Designing a minibinder against a Chloroflexota thiol peroxidase

The target is a thiol peroxidase from Chloroflexota, a type of enzyme that reduces peroxides.

Target sequence, possibly a single domain: MTSRFVTLKNKPVSAISGQPLQPGDRAPAAAGRTKGFGNDTFDVIGDTAGKIRVLNFVPSLNTGICDAQTRRFNEALAGDDAVAVVTISADLPFMQQNWCGTAGLEGAIMVSDHYDMAIGEAYGAHLTDLRLDQRAVIVVDAAGMVRHSEYCPDIAQHPDYEAALAAVTALR

Starting minibinder, 81 residues: GFERRRQRVLRDATRVKESFQELRRELAHRYRASGSGRERRRIARQARRATRQFIAAQDNLAARFEQVENAAAADAARRGD

This is the structural model for those sequences.
């Protein structure tokens, strides 16, 4: 039994389900719900065809680290038509929409994993005990191949923002 | 007004999420600390039940939010806003 877990301040809080991705893997297609009522779906690969993707996994918006992570990528890559920053969380779609409004990021792509956690499961980021997405950053090139991946082992850990952004820069 | 009702749904959604996450963390801790396979299976069943209840609560919250937004839109249309 090979068990993956995340910690919070060094205490185990959840098992992780799914296989983590590595550079060189094909990024799986996976869809979640979008817009305020959750009536539409969004596939993190299929609906970003032709773009470099920054898949920004956060456990829960409206927390300090999740806010910082989501702002960092959306602000750093603002106006770059070659890049799609896609934020994935298990927050309900209307909560994601409310966060965007208060954060001043109305154009940010938010995808809710709440319905079935399909994105987290496909990307090896599904925190089964908490029903949340693990904090992770995955850069996928325009052809659909993973070029950078980081899965944070502790919920209170920031990802390496500069490494992820350097991976995006290398692909342009 | 509509803004007050909207904020109440958002607060309730936050409360439901935080309560569920706290319960799931506690159950996961007890699961790992358990010395009995029978107790671990019981905890797992409790966690699955709690998850189903949480999903149902999320659906209810989404419906409540939609009702508030639809009422606000209908009222604005009547006033010509």
């Amino acid at each position: 039994m090979t068990s993956r877990f995340v910690t919070l301040k060094n205490k185990p809080v959840s098992a992780i389900s799914g296989q983590p991705l590595q550079p060189g893997d094909r990024a799986p297609a996976a869809a979640g719900r979008t817009k305020g009522f959750g009536n539409d779906t969004f596939d993190v690969i299929g609906d970003t065809a032709g773009k470099i993707r920054v898949l920004n996994f956060v456990p829960s918006l409206n927390t300090g680290i999740c806010d910082a992570q989501t702002r960092r990528f959306n602000e750093a890559l603002a106006g770059d038509d070659a890049v799609a920053v896609v934020t994935i969380s298990a927050d309900l779609p209307f909560m994601q929409q409310n966060w965007c409004g208060t954060a001043g990021l109305e154009g940010a792509i938010m995808v809710s994993d709440h319905y079935d956690m399909a994105i987290g499961e496909a990307y090896g980021a599904h925190l089964t005990d908490l029903r949340l997405d693990q904090r992770a950053v995955i850069v996928v090139d325009a052809a659909g191949m993973v070029r950078h991946s980081e899965y944070c082992p502790d919920i209170a850990q920031h990802p390496d923002y500069e490494a992820a952004l350097a991976a995006v820069t290398a692909l342009r | 007004g509509f803004e007050r009702r909207r904020q109440r749904v958002l607060r309730d959604a936050t409360r439901v999420k935080e309560s569920f996450q706290e319960l799931r963390r506690e159950l996961a801790h007890r699961y790992r600390a358990s010395g009995s396979g029978r107790e671990r299976r019981r905890i797992a069943r409790q966690a699955r039940r709690a998850t189903r209840q949480f999903i149902a609560a999320q659906d209810n919250l989404a419906a409540r939010f939609e009702q508030v937004e639809n009422a606000a839109a209908a009222d604005a249309a009547r006033r010509g806003d």

The site on the target includes a hydrophobic patch, where Phe94 and Met95 of a helix join the loop residues Phe37 and Leu92. Loops also supply the polar Ser60, Asp91, Asp129 and Arg131, while Pro12, Val13 and Ser14 lie on a strand. The binder faces this surface with two helices. All structures and binding effects here are computed, and would take experiments to confirm.

What happens when p.Phe65Leu replaces an aromatic ring on the binder's second helix with a branched side chain?

Result: Predicted binding is reduced. Phe65 rests against target Phe94, whereas the mutant cannot be placed reliably on the target. Leucine may lack the reach this position needs, and phenylalanine stays.

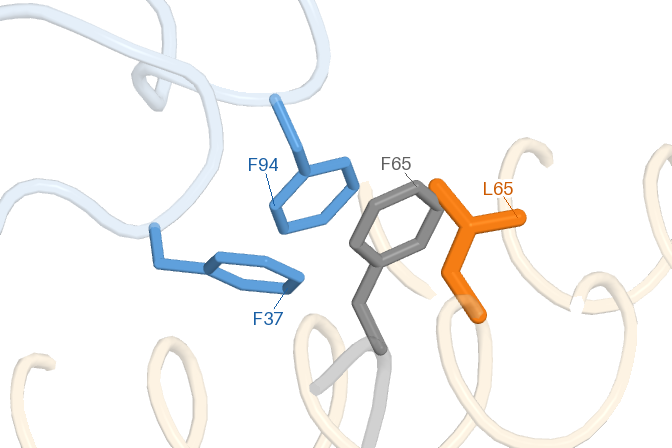
The p.Phe65Leu mutation, with the old side chain in gray, the new one in orange, and target Phe37 and Phe94 in blue. These views use one predicted model apiece and draw its polar contacts as dashes; the text follows the consensus of the predictions, so the two can differ.

How does removing a charge from the binder's first helix, with p.Arg24Leu, affect the complex?

Result: The mutation is predicted to destabilize it. Arg24 lies against target Asp129, forms a salt bridge with it, and hydrogen bonds to the backbone of Thr128 and Asp129. The mutant has no dependable bound model, but leucine can make none of these polar bonds, which probably explains the loss. Arg24 stays.

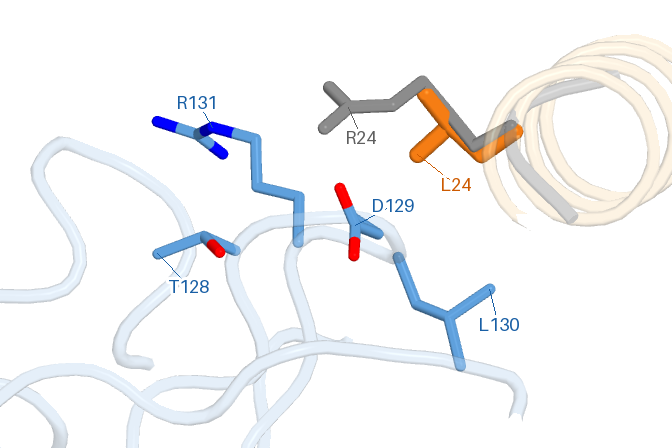
The p.Arg24Leu mutant overlaid on the earlier pose, beside target Thr128, Asp129, Leu130 and Arg131.

What about adding a charge one turn earlier, with p.Phe20Arg?

Result: This is computed to be unfavorable. Binder Phe20 leans on target Arg131, and the mutant's placement is uncertain. An aromatic face is a good partner for arginine, whereas another positive charge may repel it. The starting sequence remains the best design so far.

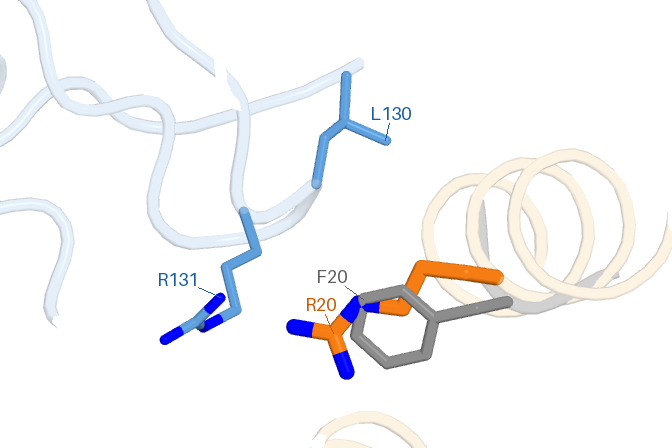
The p.Phe20Arg mutant overlaid on the earlier pose, beside target Leu130 and Arg131.

What follows when p.Ala28Phe puts a ring in place of a methyl group farther along the first helix?

Result: Predicted affinity increases greatly. Ala28 touches only target Asp129, while phenylalanine keeps that contact and reaches Pro12, Val13 and Ser14 on the strand. Covering this extra surface appears to outweigh the loss of the hydrogen bond from binder Arg24 to the target's Thr128 backbone. The mutation is carried forward.

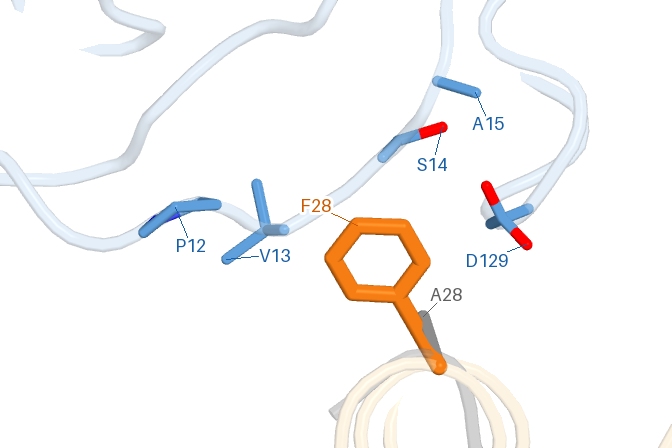
The p.Ala28Phe mutation with target Pro12, Val13, Ser14, Ala15 and Asp129.

With Phe28 in place, how does the binder respond to p.Gln21Val, a smaller, nonpolar residue on the same helix?

Result: Predicted binding is improved. Gln21 sits against target Leu132, while valine only grazes Leu130 and Leu132, so the contacts do not explain the gain. One possibility is that it helps to remove a polar amide from beside these leucines. Val21 joins the best design so far.

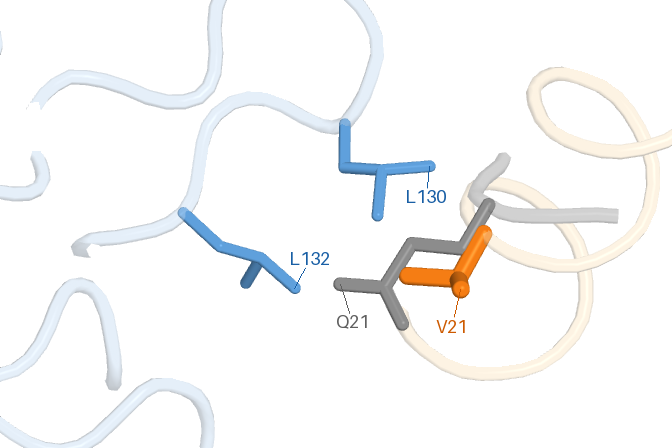
The p.Gln21Val mutation with target Leu130 and Leu132.

What does p.Leu10Arg do near the beginning of the first helix?

Result: It is predicted to be strongly deleterious. In the best design so far, Leu10 nestles against target Phe94, Met95 and Asn98. Arginine keeps the latter two and hydrogen bonds to Asn98, but loses Phe94. Neither that bond nor a new contact between binder Gln58 and target His114 seems to compensate for bringing a charge to the hydrophobic patch. Leu10 is retained.

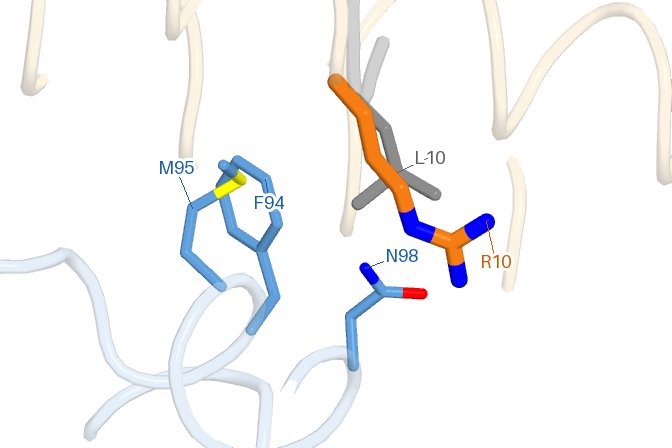
The p.Leu10Arg mutation with target Phe94, Met95 and Asn98.

How does a larger aromatic side chain fare on the second helix, with p.Phe65Trp?

Result: Predicted binding is essentially unchanged. Phe65 now touches target Phe37 and Phe94, while tryptophan touches only Phe94. Its broader ring may make up for the missing contact, but the mutation is not adopted.

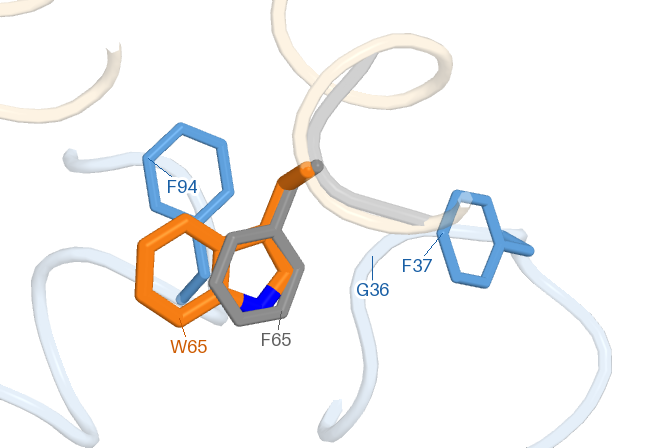
The p.Phe65Trp mutation with target Gly36, Phe37 and Phe94.

What if p.Ala13Met lengthens a small side chain on the first helix?

Result: Predicted affinity decreases sharply. Ala13 fits against target Phe94 and Met95, and no convincing bound arrangement emerges for methionine. The likely reason is crowding, since a methyl group may already fill the space where the helix meets the target. Alanine stays.

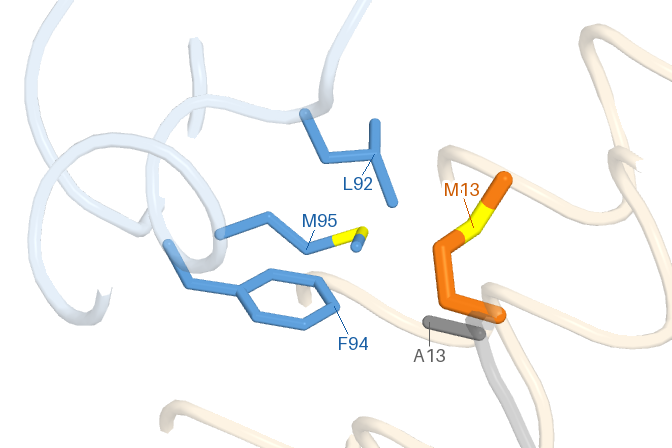
The p.Ala13Met mutation with target Leu92, Phe94 and Met95.

What is the effect of p.Lys17Asn, which trades a long, positive side chain on the first helix for a short amide?

Result: It is computed to be highly unfavorable. Lys17 hydrogen bonds to target Ser60 and forms a salt bridge with Asp91. In the mutant the binder shifts, and asparagine lies against target Phe94 and Met95 instead. It may be too short to serve the original polar site, and it is set aside.

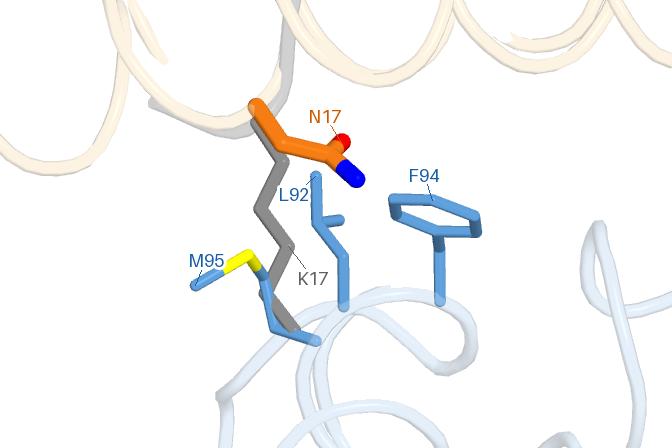
The p.Lys17Asn mutation, with the old binder overlaid on the new pose, beside target Leu92, Phe94 and Met95.

And if the charge at that position is reversed, with p.Lys17Asp?

Result: This is predicted to destabilize the complex severely. The mutant cannot be positioned with confidence, so its contacts are unknown. Aspartate would bring a negative charge to where lysine meets target Ser60 and Asp91, and repulsion from Asp91 plausibly adds to the cost of a short side chain. Lys17 stays.

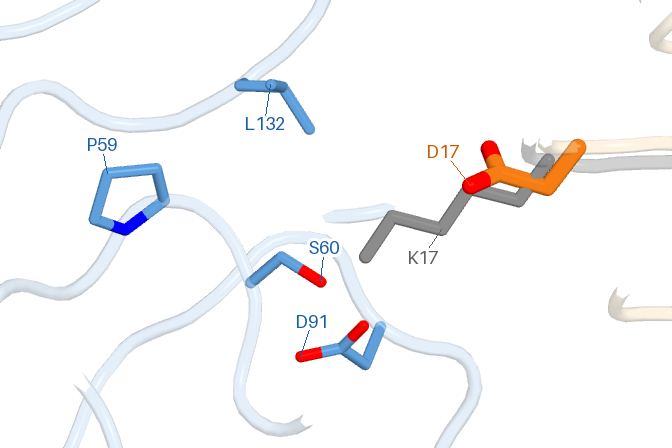
The p.Lys17Asp mutant overlaid on the earlier pose, beside target Pro59, Ser60, Asp91 and Leu132.

What comes of enlarging an alanine on the second helix, with p.Ala62Leu?

Result: The mutation is predicted to stabilize the complex. Ala62 scarcely reaches target Phe94, whereas leucine settles against Leu92, Phe94 and His114. Binder Leu61 also gains contact with target Phe94, and binder Phe65 with target Gly36. Leucine appears to fill spare room over the hydrophobic patch, and it is carried forward with Val21 and Phe28.

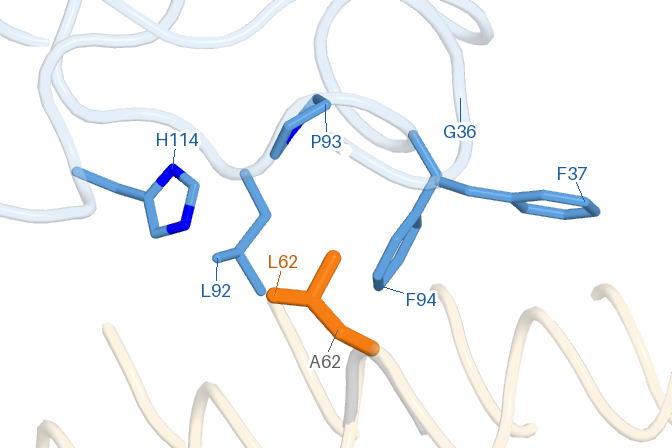
The p.Ala62Leu mutation with target residues including Leu92, Phe94 and His114.

On this background, how does the longer amide of p.Lys17Gln compare with lysine?

Result: It is predicted to be roughly neutral. The salt bridge to target Asp91 disappears, and glutamine only brushes Ser60, Ala90, Asp91 and Leu132. Binder Phe20 also loses target Arg131, and binder Leu62 loses target His114, so the contacts do not account for the tolerance. The salt bridge seems dispensable here, and length may matter more than charge, although asparagine and aspartate are tested without Leu62. Lysine is kept.

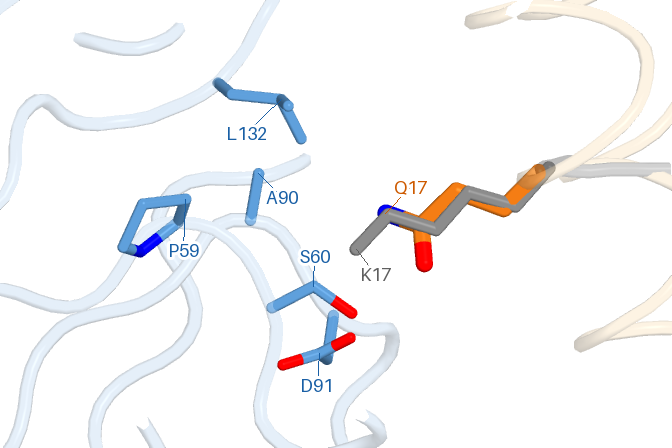
The p.Lys17Gln mutation with target Pro59, Ser60, Ala90, Asp91 and Leu132.

What happens when p.Phe65Met exchanges the ring on the second helix for a flexible, nonpolar chain?

Result: Predicted affinity stays about the same. Phe65 now spans target Gly36, Phe37 and Phe94. Methionine keeps only Phe94, but binder Leu62 picks up target Phe37, which may compensate. A ring is apparently not required in this setting, though Phe65 remains in the best design so far.

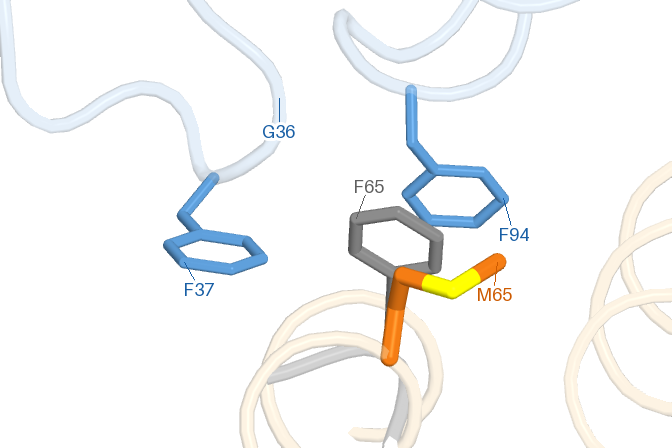
The p.Phe65Met mutation with target Gly36, Phe37 and Phe94.

How does adding a hydroxyl to that ring, with p.Phe65Tyr, affect the design?

Result: Predicted binding is about unchanged. Tyrosine meets target Gly36, Phe37 and Phe94 just as phenylalanine does, suggesting that the ring does the work and the hydroxyl adds little. The mutation is not carried forward.

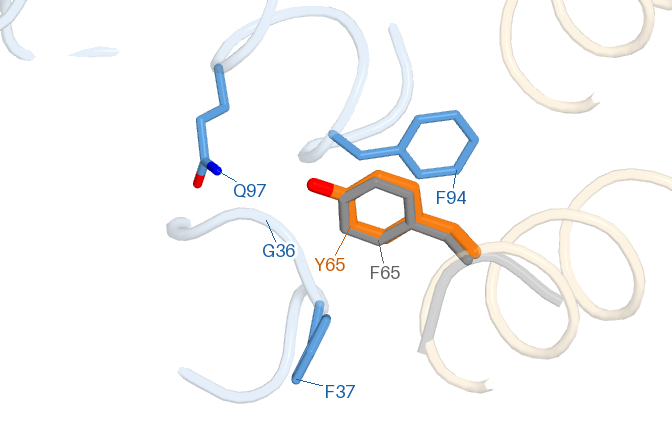
The p.Phe65Tyr mutation with target Gly36, Phe37, Phe94 and Gln97.

What does an extra carbon on the first helix do, in p.Val9Ile?

Result: The change is predicted to be close to neutral. Valine and isoleucine both rest on target Phe94, and the added carbon finds no new partner. Either branched hydrophobic residue seems adequate, and valine stays.

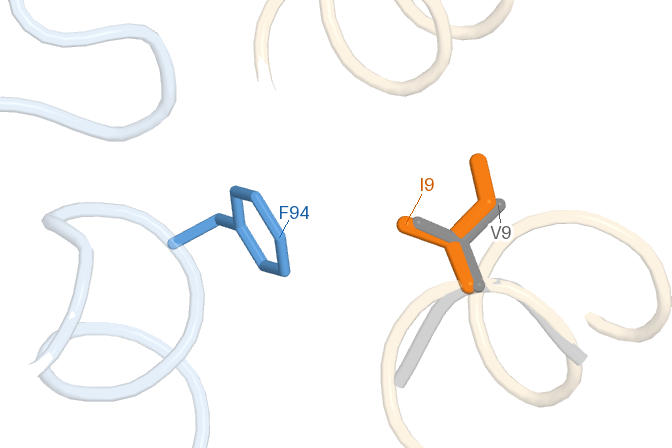
The p.Val9Ile mutation with target Phe94.

The best design overall combines p.Gln21Val, p.Ala28Phe and p.Ala62Leu. Its predicted binding is greatly improved over the start, and its interface is modelled with confidence.

Final sequence: GFERRRQRVLRDATRVKESFVELRRELFHRYRASGSGRERRRIARQARRATRQFIAAQDNLLARFEQVENAAAADAARRGD

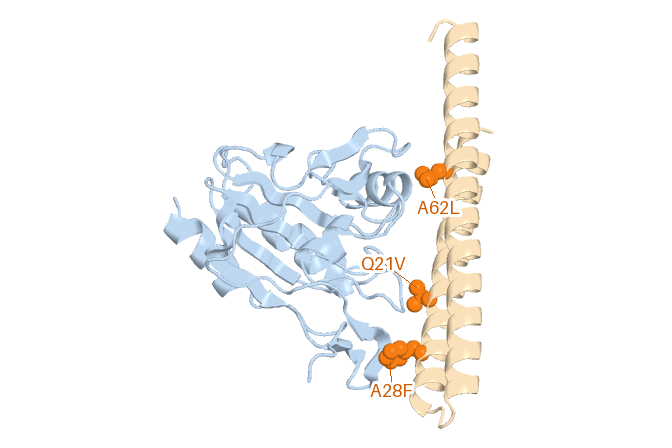
The whole final complex, with the target in pale blue, the binder in pale orange, and the side chains that differ from the start as orange spheres.

What, then, does this target want from a binder? The predictions favor hydrophobic cover around target Phe94, supplied by binder Val9, Leu10, Ala13, Leu61, Leu62 and Phe65. Size has to suit the position: alanine at 13, leucine at 62, and an aromatic residue or methionine at 65. Away from that patch, they strongly favor phenylalanine at binder position 28, reaching the target strand from Pro12 to Ser14, and prefer valine to glutamine at 21.

At the target's charged loops, the predictions favor binder Arg24 against Asp129, binder Phe20 against Arg131, and a long polar side chain, lysine or glutamine, at binder position 17 near Asp91. Within the binder, they argue against arginine at 10 or 20, bulk at 13, short asparagine or aspartate at 17, leucine at 24 and, at least in the starting design, leucine at 65.